# Nanobody replacements against a PilZ domain-containing protein

The target is a PilZ domain-containing protein from Thalassobacillus.

Target sequence: MYYRRNEAFRYSFEPNLAAKFIANTSEQTKGELHILDISLHGMKVNLPAHPYQKGDKIFIQFMLVNQQFDVDGEIVWLKPLGKKVQAGVQLSTTESVRKQLVDQLKVYAKKKNDSAG

Starting nanobody, numbered sequentially: EVQLVESGGGLVQAGGSLRLSCAASGFTFSRALFTWYRQAPGKEREWVAAIFPSGATSYADSVKGRFTISRDNSKNTVYLQMNSLKPEDTAVYYCNVHRFVSISDILDYWGQGTQVTVSS

This is the structural model for those sequences.
Amino acid sequence: MYYRRNEAFRYSFEPNLAAKFIANTSEQTKGELHILDISLHGMKVNLPAHPYQKGDKIFIQFMLVNQQFDVDGEIVWLKPLGKKVQAGVQLSTTESVRKQLVDQLKVYAKKKNDSAG
Amino acid sequence: EVQLVESGGGLVQAGGSLRLSCAASGFTFSRALFTWYRQAPGKEREWVAAIFPSGATSYADSVKGRFTISRDNSKNTVYLQMNSLKPEDTAVYYCNVHRFVSISDILDYWGQGTQVTVSS
């Protein structure tokens, strides 16, 4: 994981990061999702199959190393993939949360690389 | 211990207004997702309004433009301002907070509810 002056920050999880979610669909859907990648203002996720709509609000909880993150956002695109739905989520985070996210992603990436060695 | 206490319900004429309150304790208020639900006699409980940690709000179609959810972090209290009330809004209103206790488990905490009755 890295950030370049001329490029958007983005981290891809391998394996995908498990998280909990609550989405405000017509009946409020909750369960587990997997985060494929994350940037300062967005996520790509795999959701369990459900008729989500663009504009649905979503609350997501995940752990990085030693820190829990509770973030909310809005589904901005959807791609049905059979038994799951891939989605883009635009996050509504504060600058403080974004700084914490970057710091913890750097720690997470370092620990991942050390374990691979 | 998580506690949610609703208040502000009552009897009101159609077209009137009420403000519900939900006093919360026993968890980090500012990081929680709060949802107002309601349950009319013989019907299933349904969500009506939610407020996210960011301050973003979400509303069920049946209440959009009439209800406003808000919160005051200094008082650990969530509010539901209900305007232009209709008889079909008659229900027990519940405050709920969602807490994630594990990756596989979400616990819901509920208040005891407050009755809202809208007469024609």

All structures and outcomes here come from computation, not from experiment.

## Design 1: S54R, F100S, S104W, D108Y

Problem: What is the predicted effect of binder replacements S54R, F100S, S104W and D108Y on binding?

Solution: Negative, and strongly so. The starting nanobody remains the baseline, the best design so far, on which each new design is built. In it, binder S54 hydrogen-bonds to target D72, F100 rests against target K20, I22, F59 and Q61, and D108 forms a salt bridge with target K30. The variant cannot be placed reliably, so loss of these interactions is only an inference.

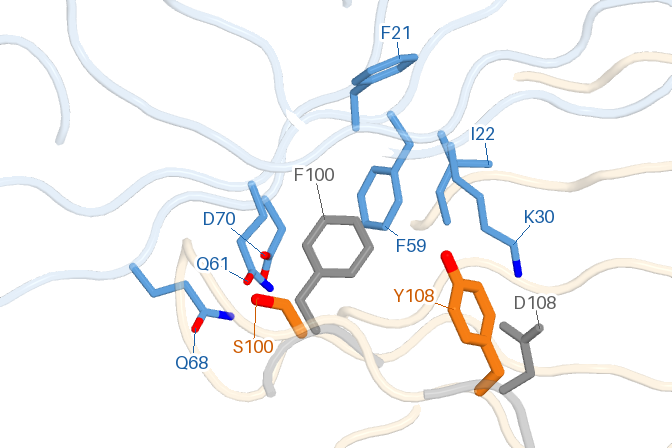
F100S and D108Y are overlaid on the baseline pose near target I22, K30, F59 and Q61, with old side chains gray, new ones orange and target residues blue. The close-ups each come from a single predicted structure, whose polar contacts are dashed; some don't hold up in repeat predictions, and the text doesn't count them.

## Design 2: F52W, S54H, H98V, I103N

Problem: Tell me whether F52W, S54H, H98V and I103N affect binding.

Solution: They seem to: predicted binding weakens greatly. In the baseline, binder F52 lies against target K57, F59 and D72, H98 hydrogen-bonds to target Q28, and I103 contacts target A19 and K20. No dependable pose emerges, but larger rings at binder positions 52 and 54 may crowd target D72.

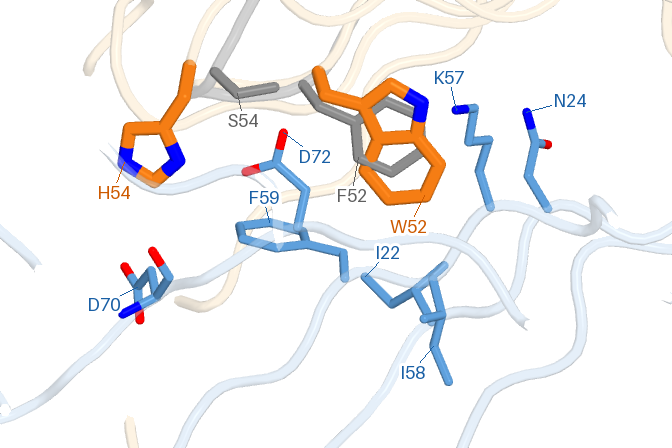
F52W and S54H are shown with target K57, F59, D70 and D72.

## Design 3: S104G, D108E

Problem: Consider S104G with D108E. Does the pair raise, lower or preserve binding?

Solution: It raises predicted binding, and both replacements enter the baseline. Binder E108 keeps the salt bridge to target K30, while position 104 still only grazes the target. Binder F52 and F100 gain contact with target I58 and I60, respectively. Binder H98 switches its hydrogen bond from target Q28 to K30, and binder R31 loses its bond to target Q68. Glycine's flexibility or glutamate's reach may let the rings settle better.

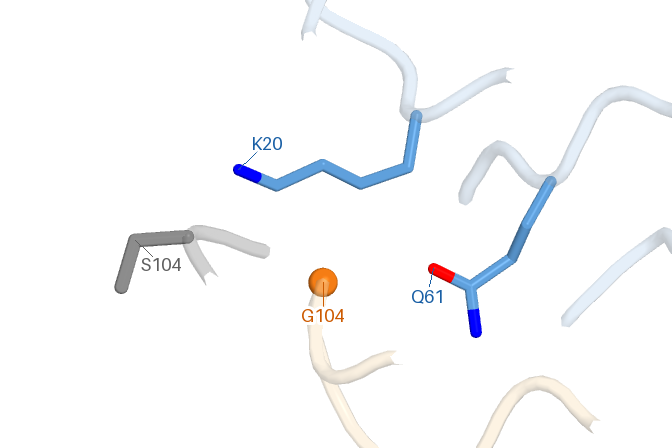
S104G is shown near target K20 and Q61, with the old binder overlaid on the new pose.

## Design 4: R31K, A56S, H98N, D105E

Problem: Pick the word for binding with R31K, A56S, H98N and D105E: stronger or weaker?

Solution: Stronger, by prediction, and all four are carried forward. Binder N98 stays against target I22 and hydrogen-bonds to both target Q28 and K30, where histidine bonds only to K30. The other three positions make glancing contact before and after. A compact amide that can both donate and accept hydrogen bonds plausibly suits this spot, though its contribution is not isolated.

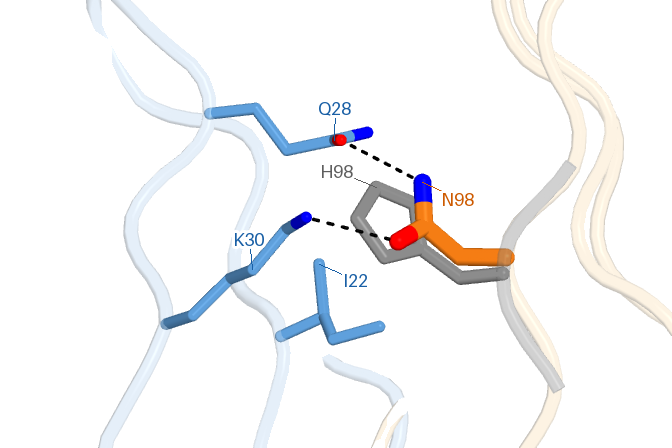
H98N is shown with target I22, Q28 and K30.

## Design 5: R99F, S102I

Problem: True or false: with R99F and S102I, the binder no longer binds as well as the baseline.

Solution: False; it is predicted to bind about as well, and the baseline stays. Binder position 99 has no consistent target contact with either side chain, and position 102 only brushes target Q68, so the new hydrophobic groups probably find little to cover. Elsewhere, binder W47 trades its contacts with target T25, S26 and E27 for a hydrogen bond to target N24.

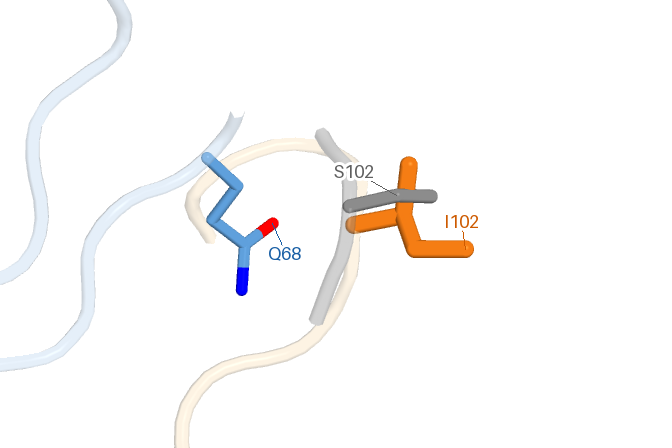
S102I is shown beside target Q68.

## Design 6: S58Q, F100Y

Problem: How do S58Q and F100Y affect predicted binding?

Solution: Negatively, by a wide margin. Binder Q58 adds hydrogen bonds to the backbone of target N24 and K57. However, Y100 keeps only target Q61 and D70 from phenylalanine's broad footprint, losing target K20, F21, I22, F59 and I60. This largely nonpolar patch may accommodate tyrosine's hydroxyl poorly.

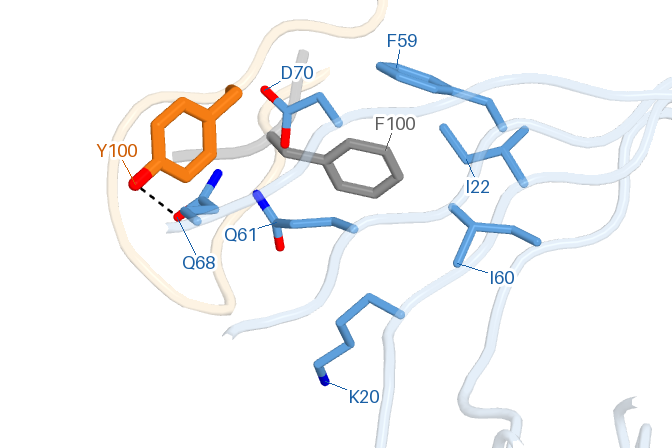
F100Y is shown with target K20, I22, F59, Q61 and D70.

## Design 7: F100L, V101N

Problem: Tell me whether F100L and V101N change binding.

Solution: They appear to: modelled binding is much weaker. Binder L100 reaches only target K20, F59 and Q61, and N101 loses valine's backbone hydrogen bond to target Q61. Binder L33 and W47 also lose contacts. Leucine is hydrophobic, but may lack the broad, flat face this patch favors.

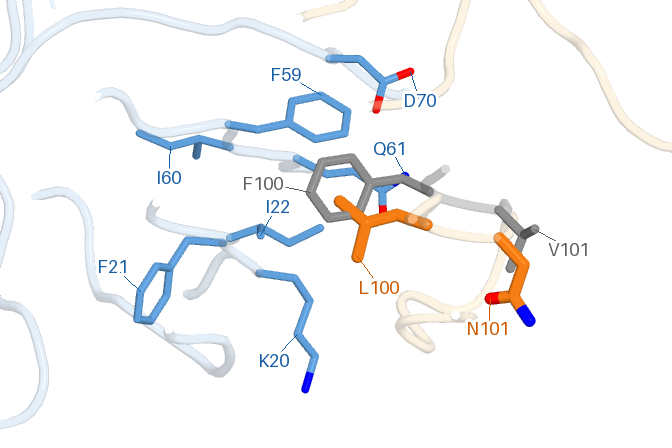
F100L and V101N are shown with target K20, I22, F59 and Q61.

## Design 8: F52H, S54K

Problem: Consider F52H and S54K. Do they raise, lower or preserve binding?

Solution: They lower it sharply in the prediction, leaving no trustworthy pose. Histidine is smaller and more polar than binder F52, which covers target K57, I58, F59 and D72. Lysine might seem a natural partner for target D72, but could be too long to replace serine's close hydrogen bond.

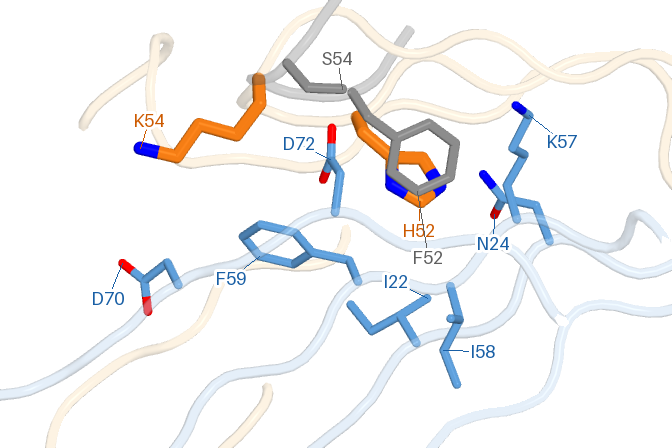
F52H and S54K are shown with target K57, I58, F59 and D72.

## Design 9: F52I, P53V, S54R, S102H

Problem: Is binding stronger or weaker with F52I, P53V, S54R and S102H?

Solution: Far weaker, as computed. Three replacements fall in the binder's CDR2 loop, where F52 and P53 meet target F59 and S54 bonds to target D72. The new contacts are uncertain, but losing the aromatic ring, rigid proline and small hydroxyl together probably spoils the loop's fit.

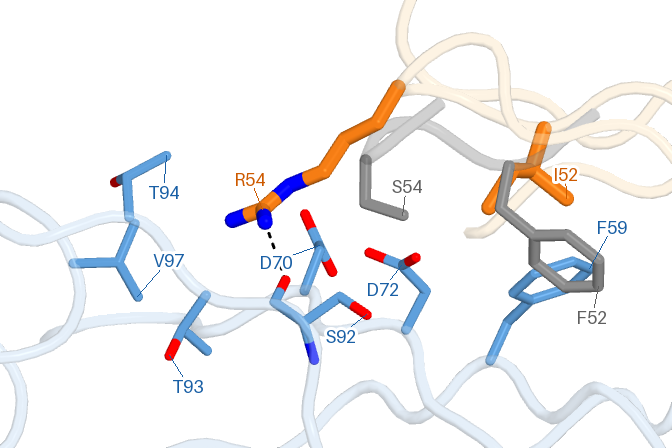
F52I and S54R are shown with target F59, D70, D72 and S92.

## Design 10: F52K, S102E

Problem: True or false: F52K and S102E leave the binder binding less well than the baseline.

Solution: True, it is predicted to bind far less well, with no reliable pose. Binder S102 only skims target M63 and Q68, so F52K is the likelier cause. It removes a well-packed ring and could put a positive charge beside target K57.

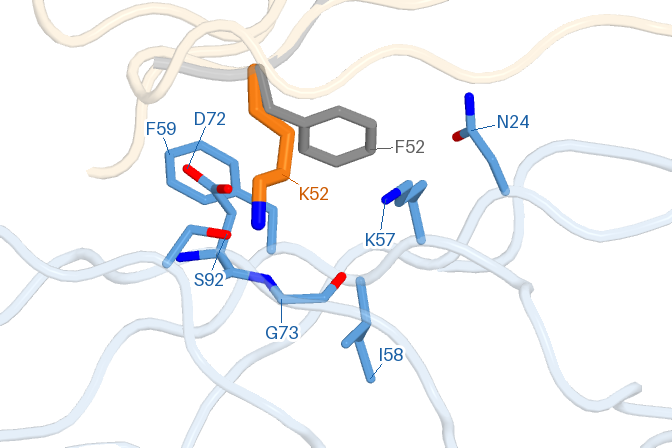
F52K is overlaid on the baseline pose near target K57, I58, F59 and D72.

## Design 11: F34L, V101G

Problem: What is the expected effect of F34L and V101G on binding?

Solution: Positive. Both replacements join the baseline. Binder position 34 has no lasting target contact before or after, and G101 retains the hydrogen bond to target Q61, which uses the binder's backbone and needs no side chain. The contacts do not explain the gain.

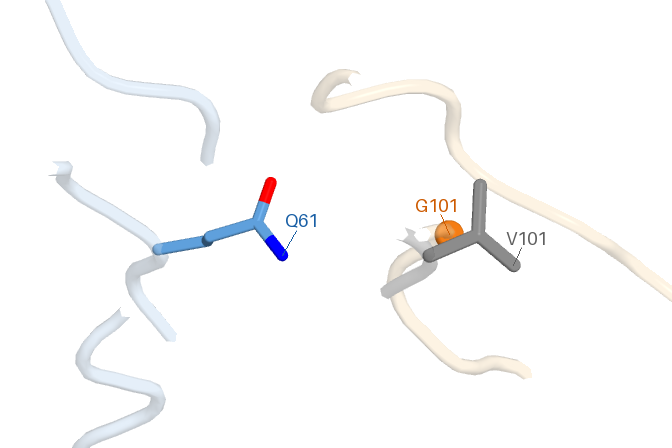
V101G is shown beside target Q61.

## Design 12: T35I, G101H

Problem: Tell me whether T35I and G101H influence binding.

Solution: They seem to: predicted binding falls steeply. Isoleucine lacks the hydroxyl of binder T35, and the hydrogen bond to target Q28 disappears. Binder H101 loses the backbone bond to target Q61, while binder W47, F52 and S54 each give up a contact. Either broken bond might help unsettle the wider interface.

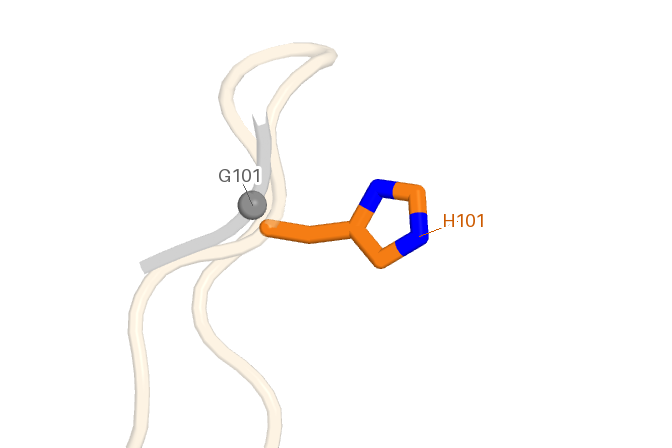
G101H is shown with no target residue near enough to draw.

## Design 13: S54H, G104A

Problem: Consider S54H with G104A. Is binding raised, lowered or preserved?

Solution: Lowered greatly, in the model. Binder H54 keeps the backbone hydrogen bond to target D72 but loses serine's side-chain bond, bonding instead to the backbone of target D70. Binder A104 scarcely meets the target. Although binder G101 and I103 gain bonds to target K20, binder L33, W47 and F100 lose some packing. Extra hydrogen bonds apparently need not mean a better fit.

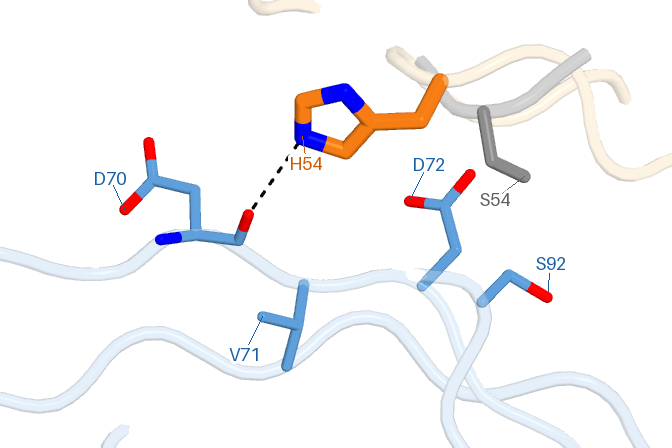
S54H is shown with target D70, V71, D72 and S92.

## Design 14: L33V, G104S

Problem: Which word fits binding with L33V and G104S: stronger or weaker?

Solution: Weaker, by prediction. Binder V33 contacts target I22 and F59 as leucine does, and position 104 stays peripheral. Despite some gains elsewhere, binder Y37 loses its hydrogen bond to target Q28, and W47 loses contact with target T25 and E27. The shorter valine may shift the binder, but contacts at the replaced positions offer no clear explanation.

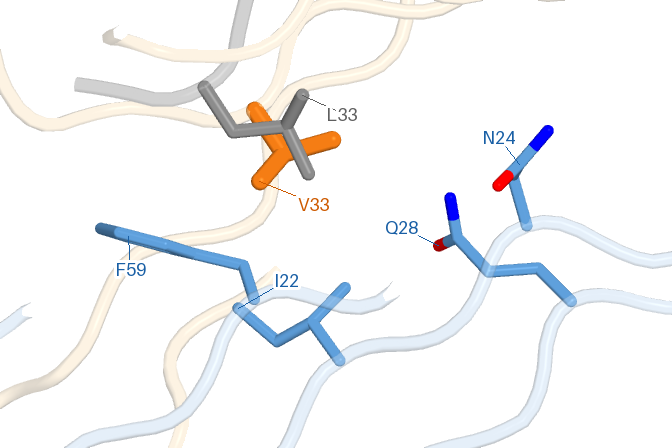
L33V is shown with target I22, N24, Q28 and F59.

## Design 15: S56Y, T57P, S58Y, F100L

Problem: True or false: with S56Y, T57P, S58Y and F100L, binding falls short of the baseline.

Solution: True, predicted binding is far poorer, and the pose is unresolved. In the baseline, the backbone of binder T57 hydrogen-bonds to target K57, which binder S58 also touches. Proline could distort that backbone, two tyrosines could crowd it, and leucine again removes the F100 ring.

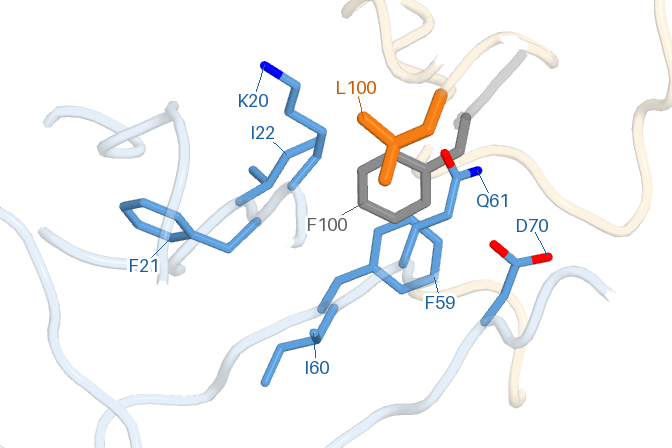
F100L is shown with target K20, I22, F59, I60 and Q61.

## Design 16: L33G, F52Y

Problem: What is the computed effect of L33G and F52Y on binding?

Solution: Negative, and heavily so. The binder adopts a different pose. G33 gives up leucine's packing against target I22 and F59 for a backbone bond to target D70, while Y52 leaves target K57, I58 and D72 to lie against target F59, Q61, D70 and V71. Losing leucine's support or adding the hydroxyl could drive the move.

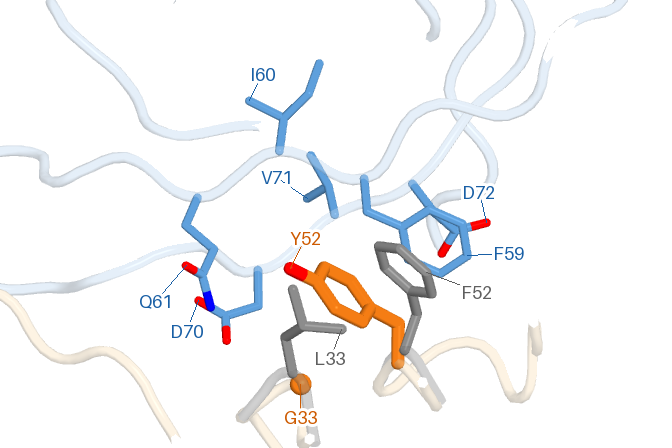
F52Y and L33G are shown near target F59, Q61, D70 and V71, with the old binder overlaid on the new pose.

## Design 17: P53H, N98W, F100Y, I106F

Problem: Tell me whether P53H, N98W, F100Y and I106F alter binding.

Solution: They appear to: expected binding drops severely, with no convincing pose. Every replacement enlarges a binder residue already touching target I22 or F59, so crowding is plausible. Tryptophan also removes the N98 amide, the likely link to target Q28 and K30.

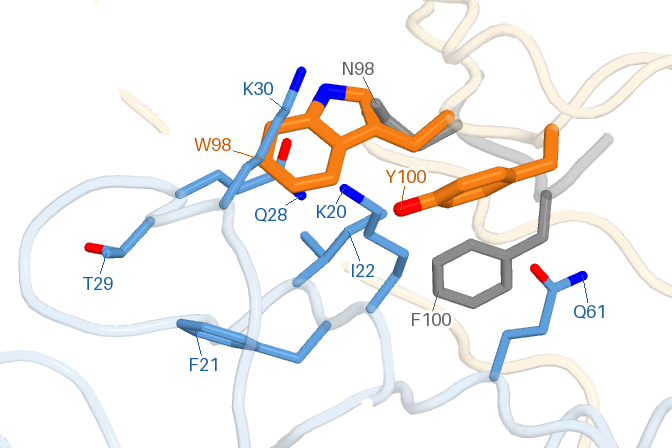
F100Y and N98W are overlaid on the baseline pose near target K20, I22, Q28 and K30.

## Design 18: T35Y, P53R, F100L, G104F

Problem: Consider T35Y, P53R, F100L and G104F. Do they raise, lower or preserve binding?

Solution: They lower predicted binding substantially. Binder R53 gains a salt bridge to target D72, and F104 spreads over target K20, Q61, F62 and M63. Yet Y35 loses threonine's hydrogen bond to target Q28, and L100 retains only target F59 and D70. The new contacts apparently cannot offset those losses.

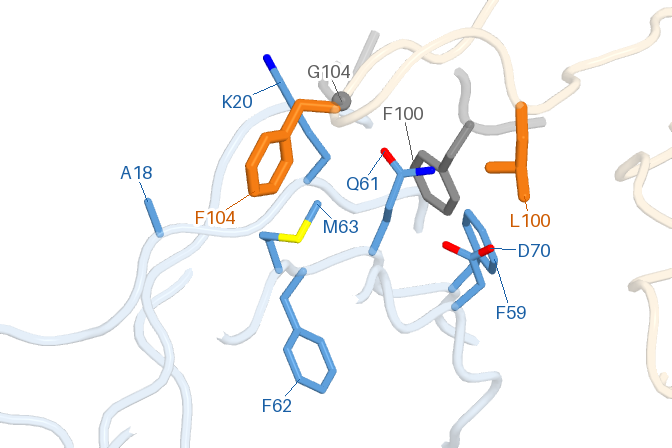
F100L and G104F are shown with target K20, F59, Q61, F62 and M63.

## What this target wants from a binder

Design 11 is the best overall, with far better predicted binding than the start and a confidently modelled interface. It carries R31K, F34L, A56S, H98N, V101G, S104G, D105E and D108E.

Final sequence: EVQLVESGGGLVQAGGSLRLSCAASGFTFSKALLTWYRQAPGKEREWVAAIFPSGSTSYADSVKGRFTISRDNSKNTVYLQMNSLKPEDTAVYYCNVNRFGSIGEILEYWGQGTQVTVSS

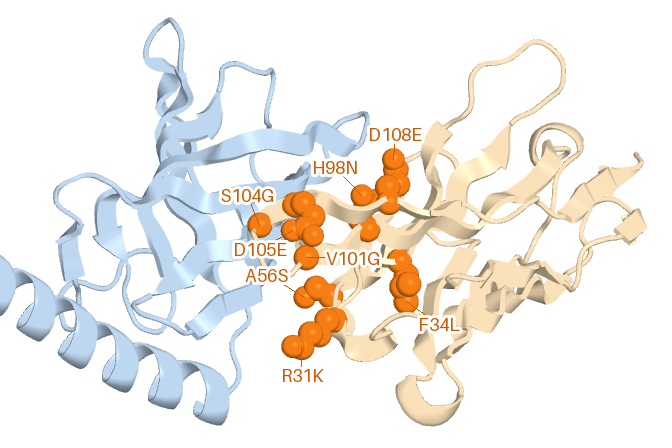
The final complex shows the target in pale blue and the binder in pale orange, with side chains that differ from the start as orange spheres.

The predictions favor hydrophobic cover for target I22 and F59, supplied by binder L33, F52, P53, F100 and I106. Phenylalanine appears preferable at 52 and 100: every design replacing either fares far worse, although no replacement is tested alone.

Around that core, they favor well-fitted polar partners: binder S54 for target D72, binder T35, Y37 and N98 for target Q28, and binder N98 and an acidic residue at 108 for target K30. Binder W47 bonds to the target backbone at T25 and S26, while the backbones of binder T57 and G101 engage target K57 and Q61, respectively. Glycines at binder 101 and 104 accompany predicted gains.

The predictions argue against enlarging binder S54, shrinking L33, replacing T35 with bulkier residues, or gaining peripheral contacts at the expense of the aromatic core.